# Antibody Fv variants against ribosomal protein bS16

Target, bacterial small ribosomal subunit protein bS16: MVVIRLARGGAKKRPFFNIVAADSRNRRDGRFIERVGYYNPVASGAEKGLVVNTERLAYWEQNGAQLSPTVARLVKQAAKAAA

Starting Fv, with each chain numbered sequentially: VH: EVQLVESGGGLVQPGGSLRLSCAASGFIIRLYTMNWVRQAPGKGLEWVGEILSIYYGGTTHYAESVKGRFTISRDDSKNSLYLQMNSLKTEDTAVYYCARIIKLLFPSPRAGGLKDPWGQGTTVTVSS VL: DIVMTQTPLSLSVTPGQPASISCKSSQSLLNEFGVNYLNWVLQKPGQSPQRLIYEASNRDSGVPDRFSGSGSGTDFTLKISRVEAEDVGVYYCMQSFRLPTFGQGTKLEIK

Here is the predicted structure of the unmutated complex.
């Protein structure tokens, strides 16, 4: 089953997350199929804290992928900001 | 497998109204930004308007030439897109296509596996 | 509104010969993540439009490799390395960086 979830990335000490489509049986921070965005909870200034490729989310969700609760919330934030 | 089928075209007098339909199959229409594009006889393609995916709140945008006269809507239960055309003018005479136009925020090697369907078109003639 | 300008507006090509179509935009189509919002669309005689190239250089599934797109920012090119009879039709560039707009079209014919 494909899930859309956060995967920790970036350097140590600064949390940074990729938003990825991955097989649910894979490790959270391991192999994934496609990166569809990122979330930087400590972004400041001109840094973008949240970037989502919603067209790729559409592809995966249409094909049965489930969004994790955290990703679902973040997508709603991105939609509101883009409007 | 993915398909768009337009209907509802016809002959109408200037000032009249017409509603076009676009039935989608093979994909869930609310997840994608959908577009109306028209082509006047012997002319090129002209974008008419869009309704954004649910990820963008379903917001609509229109070409200046149709703003205030045309309204795009979607019925998720019928997986269908609509174009309500009011106050029609002779220059609105065209073949009207519905289309899915995918716009990626950053590169994706998997986008080539998605067809971007256009319908077969439906003809609107505005004439006295 | 972003103006898209195609040249030439008409091409007559001997089968097997190359063809090249230019498309220029009035504003850059390159976003902050390196995506060019430029598509090439073909309308064959009597048919509805179909996308050939997305993001300036990526071929859609089923598009022959004799088609190639290139360019970035404001200047884009579609090339057909060896024109075949099935390639006749009108070619449009279309931007989706802002509200979509199309070039005027380039009619390709076989001579």

All structures and binding outcomes here are computed predictions, and none has been measured.

## VH L105→E and R110→Y

In the starting CDR-H3, L105 rests on target V51 and N53, with a backbone hydrogen bond to N53, while R110 lies against target I33 and E34. The predicted binding call for the two swaps is an improvement, and this variant becomes the template, the best design so far.

E105 keeps the V51 contact and backbone bond and adds a salt bridge to target K48. Y110 lies against target E34 and R56. The new charge pair may help, but this variant cannot separate the swaps.

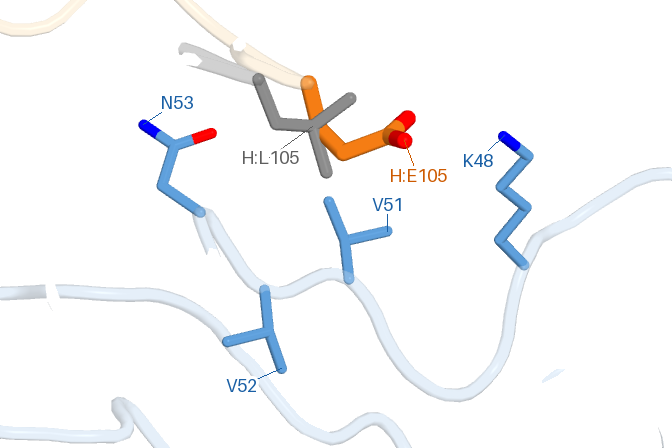
VH L105→E, with the old side chain gray, the new one orange, and target K48, V51, V52 and N53 blue. Each close-up shows one of several predicted models, with close polar atoms joined by dashes; a bond that most other predictions lack is treated as absent in the text.

## VH I28→V

I28 in CDR-H1 touches target Q62 and forms a backbone hydrogen bond to it. The swap makes predicted binding essentially no different, and the template stays. Valine preserves both interactions, so isoleucine's extra carbon appears dispensable.

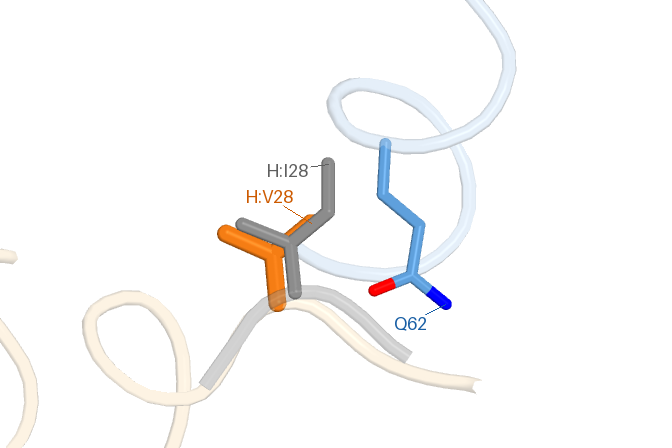
VH I28→V beside target Q62.

## VH Y55→I and L104→I

Y55 in CDR-H2 sits among target T54, L57, A58 and V75 and hydrogen-bonds to E61. L104 in CDR-H3 contacts target N53 and E55. According to the model, these swaps likely diminish binding greatly, and they are dropped.

I55 retains only L57 and V75, I104 merely grazes its partners, and VH K103 loses its backbone bond to target E55. Isoleucine lacks tyrosine's reach and hydroxyl and branches earlier than leucine, so either position could fit poorly.

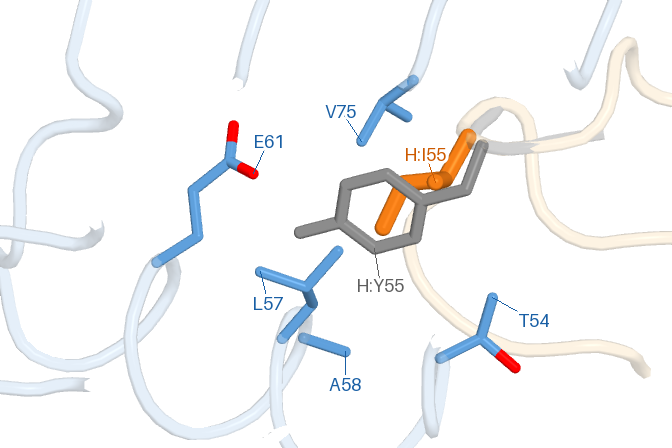
VH Y55→I with target T54, L57, A58, E61 and V75.

## VH F106→S

F106 in CDR-H3 covers target V36, G37, V51 and N53 and makes a backbone hydrogen bond to N53. Relative to the template, predicted binding deteriorates sharply, so F106 stays. The variant cannot be placed reliably on the target. Small, polar serine probably cannot replace the ring on this largely nonpolar patch.

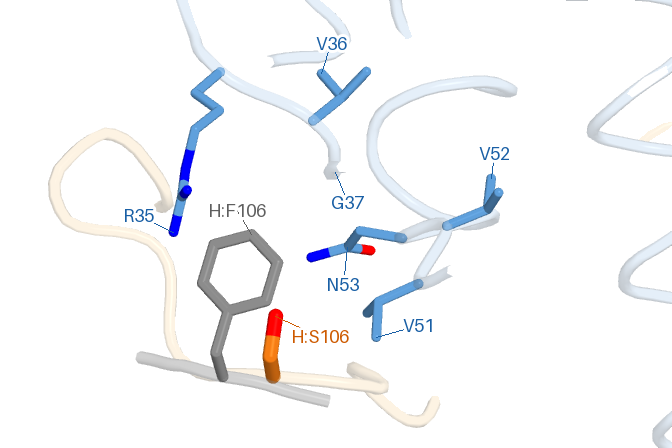
VH F106→S with target V36, G37, V51 and N53.

## VH L114→D and VL E32→Y

L114 in CDR-H3 grazes target E55 and R56, and E32 in CDR-L1 forms a salt bridge with target K48. Given these swaps, the model expects much weaker binding, and neither is kept.

Neither new residue holds a consistent target contact, and the VH K103 backbone bond disappears. Losing the charge pair, placing an acid near target E55, or both could be responsible.

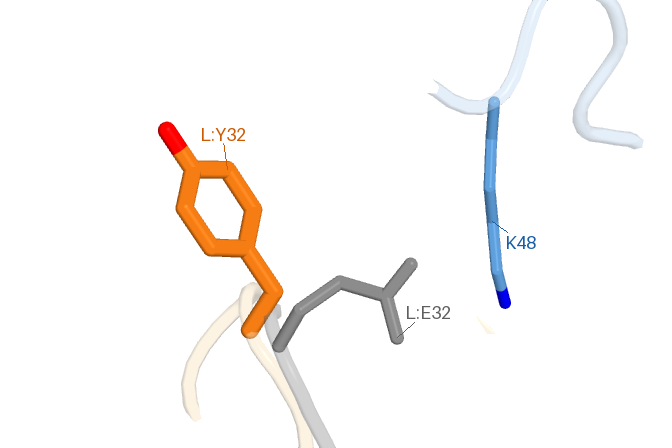
VL E32→Y beside target K48.

## VH K103→R and L104→S

In CDR-H3, K103 bonds through its backbone to target E55, and L104 lies against target N53 and E55. The computed call is binding far weaker than the template's, which is retained.

Both positions disengage, and VH E105 loses its backbone bond to target N53. Leucine's bulk may help seat the loop, though arginine could also disturb it.

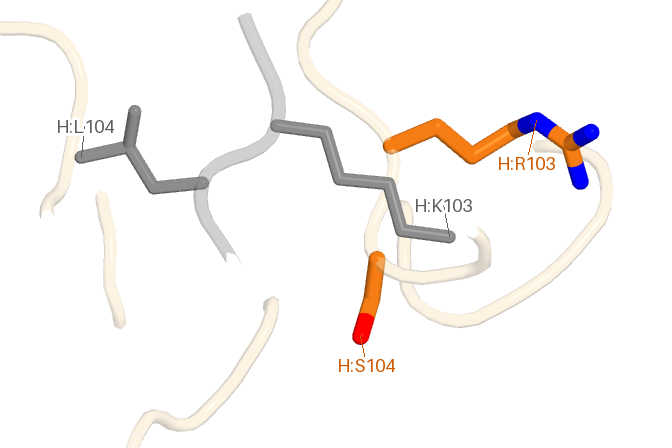
VH K103→R and L104→S, with the template superposed on the variant's pose.

## VH S53→G

S53 in CDR-H2 only brushes target T54. The swap makes predicted binding weaker and is discarded.

Glycine has no lasting contact. Elsewhere, gains include a hydrogen bond from VH Y56 to target T54, but VH L31 leaves target Q62 and VH Y55 leaves target A58. Added loop flexibility is a possible cause, as the contacts are inconclusive.

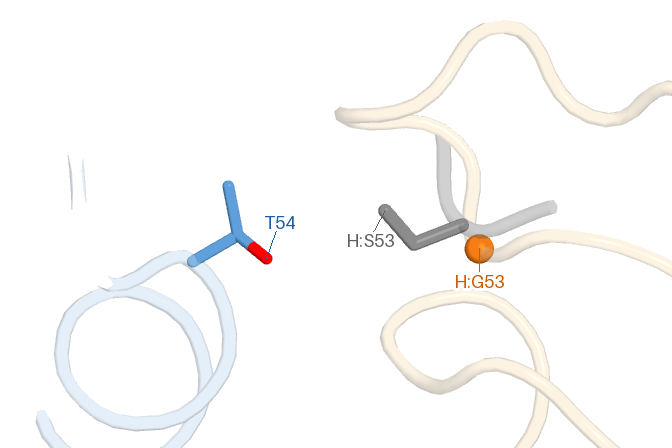
VH S53→G beside target T54.

## VL E32→F and F33→I

In CDR-L1, E32 pairs with target K48, and F33 rests on target Y38 and V51. From what the model says, the swaps likely reduce binding severely, so the template stands. No dependable binding geometry emerges. Removing the acid and the ring at position 33 together plausibly undermines this loop's hold.

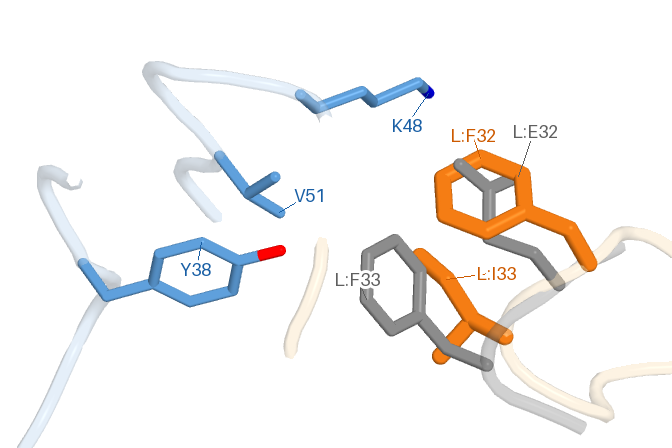
VL E32→F and F33→I, superposed on the template's pose, with target Y38, K48 and V51.

## VH Y55→M and F106→Q

Y55 lies on the target's helices and bonds to its E61, while F106 covers the target's strands around V36 and V51. Against the template, modelled binding falls steeply, and both swaps are dropped. The variant's placement is too uncertain to assign contacts. Flexible side chains probably replace these rings poorly, although their separate costs are unknown.

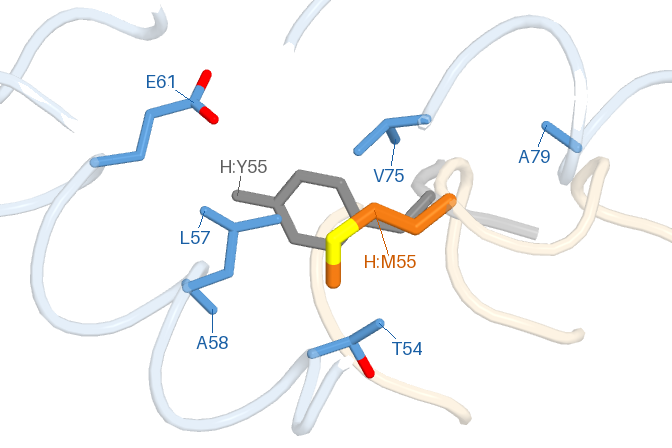
VH Y55→M, superposed on the template's pose, with target T54, L57, A58, E61 and V75.

## VH L31→R and Y32→V

In CDR-H1, L31 touches target A58, E61 and Q62. Y32 contacts target E55, A58 and Q62, hydrogen-bonding to the last. With these swaps, the model expects diminished binding, and the template remains.

R31 keeps A58 and E61, but both positions lose Q62. VH R100 gains a salt bridge to target E55 as the VH K103 backbone bond disappears. Reduced coverage of the helix may outweigh that gain.

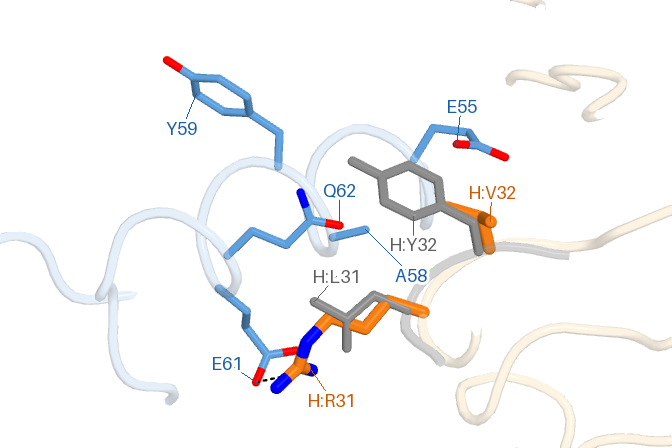
VH L31→R and Y32→V with target E55, A58, E61 and Q62.

## VH Y55→F and S108→G

Y55 combines helix packing with a hydrogen bond to target E61. S108 in CDR-H3 skims target E34, N53 and R56. The predicted call is weakened binding, so neither swap advances.

F55 keeps target T54 and V75 but loses L57, A58 and the E61 bond, and G108 makes no stable contact. The tyrosine hydroxyl may position the ring, though glycine could also loosen CDR-H3.

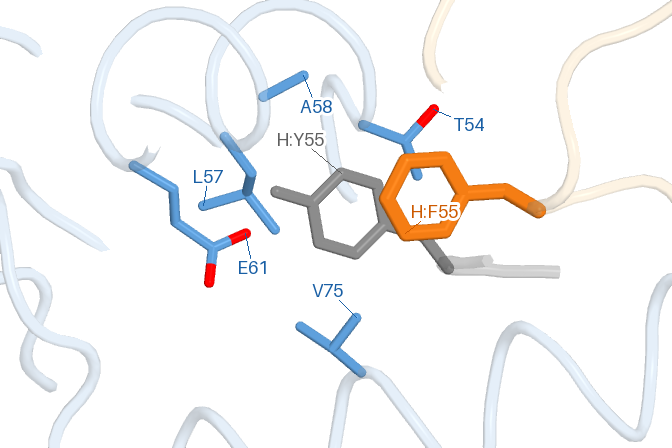
VH Y55→F with target T54, L57, A58, E61 and V75.

## VL F33→H and S96→I

F33 contacts target Y38 and V51, whereas S96 in CDR-L3 has no regular target partner. The swaps make predicted binding stronger, and both enter the template.

H33 preserves the packing and adds a hydrogen bond to Y38, while VH L114 settles against target R56. A polar ring plausibly suits this site. I96 still lacks a steady contact, but an indirect contribution remains possible.

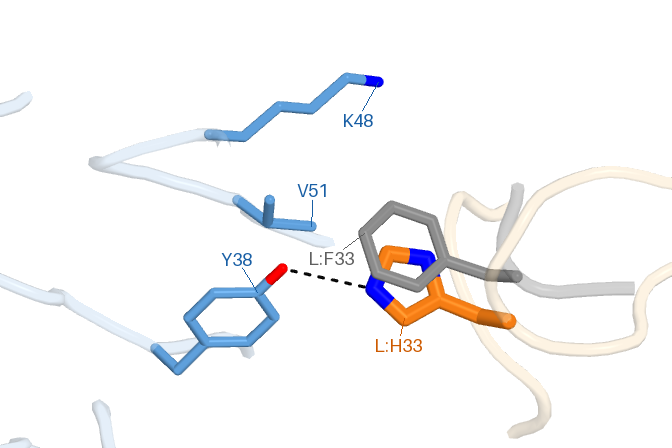
VL F33→H with target Y38, K48 and V51.

## VH Y110→R

Y110 now hydrogen-bonds to the backbone of target I33 and lies against E34 and R56. The model indicates that restoring arginine likely has little effect on binding, so tyrosine stays.

R110 keeps these interactions and adds a salt bridge to E34, perhaps offset by repulsion from R56. This tolerance suggests that VH L105→E drove the earlier paired gain, although the template has since changed.

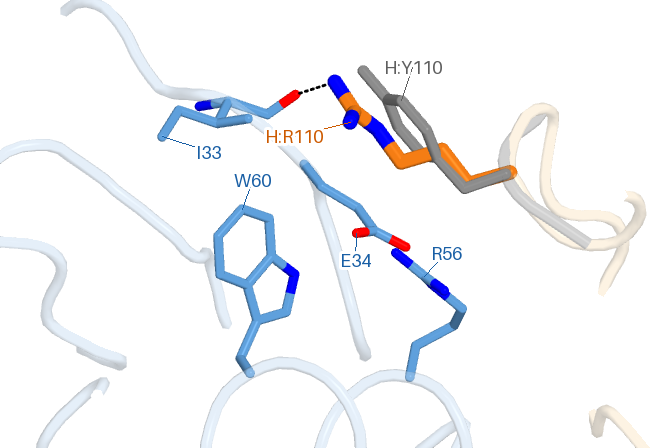
VH Y110→R with target I33, E34, R56 and W60.

## VH G57→W and Y110→H

G57 in CDR-H2 lightly touches target A79 and A83, and Y110 engages target I33, E34 and R56. Relative to the template, computed binding deteriorates, and the pair is set aside.

W57 reaches target A79 and K80. H110 keeps its packing but loses the I33 bond, and VH L104 leaves target E55. Either the lost bond or tryptophan's bulk could explain the decline.

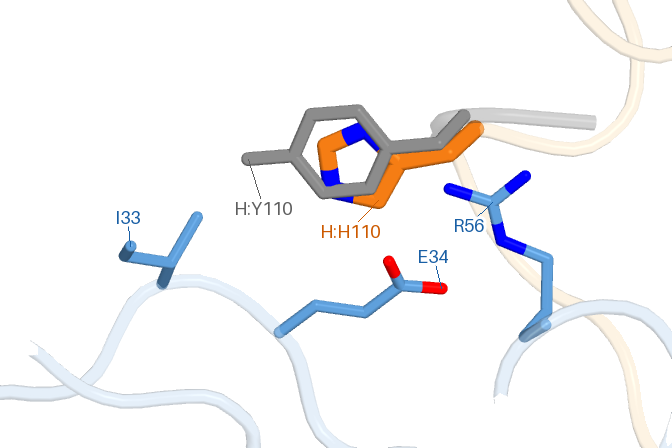
VH Y110→H with target I33, E34 and R56.

## VH L31→H

L31 now rests only on target A58. Given this swap, the model expects reduced binding, and leucine is retained. H31 also touches A58, but VH Y55 loses its contact there. A polar ring may suit this small nonpolar spot less well.

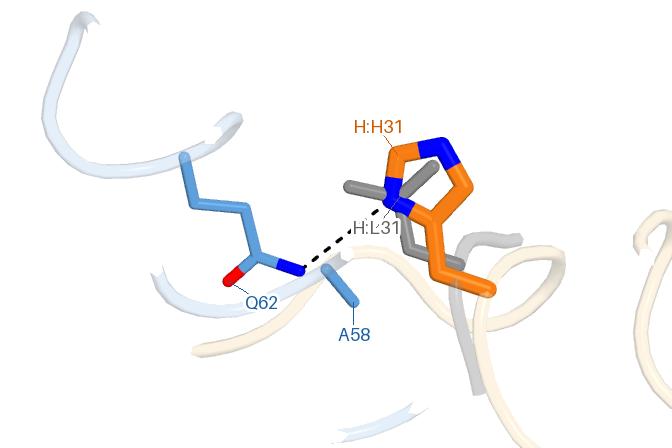
VH L31→H with target A58 and Q62.

## VH Y56→K

Y56 in CDR-H2 lies against target T54. The predicted call is improved binding over the template, and the swap is carried forward. K56 touches the same residue and forms no salt bridge, so the contacts do not explain the gain.

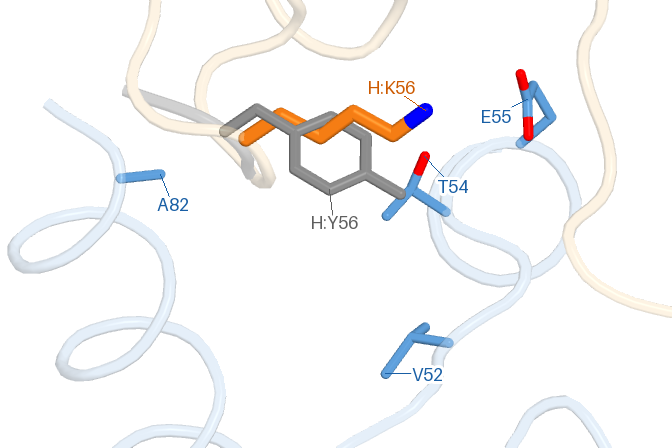
VH Y56→K with target V52, T54, E55 and A82.

## Final design and target preferences

The best design carries VH Y56→K, L105→E and R110→Y with VL F33→H and S96→I. It is predicted to bind far better than the starting Fv, through a confidently modelled interface.

Final sequence: VH: EVQLVESGGGLVQPGGSLRLSCAASGFIIRLYTMNWVRQAPGKGLEWVGEILSIYKGGTTHYAESVKGRFTISRDDSKNSLYLQMNSLKTEDTAVYYCARIIKLEFPSPYAGGLKDPWGQGTTVTVSS VL: DIVMTQTPLSLSVTPGQPASISCKSSQSLLNEHGVNYLNWVLQKPGQSPQRLIYEASNRDSGVPDRFSGSGSGTDFTLKISRVEAEDVGVYYCMQIFRLPTFGQGTKLEIK

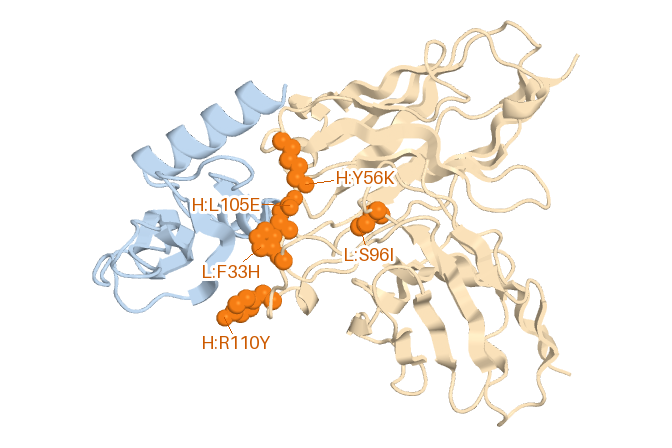
The final complex, with the target pale blue, the Fv pale orange, and side chains that differ from the start as orange spheres.

The predictions favor aromatic anchors: VH F106 on the nonpolar patch around target V36 and V51, and VH Y55 on the helices, with its hydroxyl reaching target E61. Only F106 is supported by an isolated swap. Aliphatic VH L31 and hydrogen-bonding VH Y32 cover the helix around target A58 and Q62. VH residues 103 to 106 supply backbone bonds to target N53 and E55, apparently helped by leucine at 104.

At the edges, the predictions favor an acid at VL 32 facing target K48 and a hydrogen-bonding ring at VL 33 beside target Y38. Glutamate appears to suit VH 105, although its K48 salt bridge is absent from the final model. Lysine is preferred to tyrosine at VH 56, while VH 110 accepts tyrosine or arginine and VH 28 accepts isoleucine or valine.

The predictions disfavor variants that remove the anchor rings or the VL 32 acid, replace VH L31 or L104, or put glycine at VH 53. New contacts elsewhere do not reliably compensate for those losses.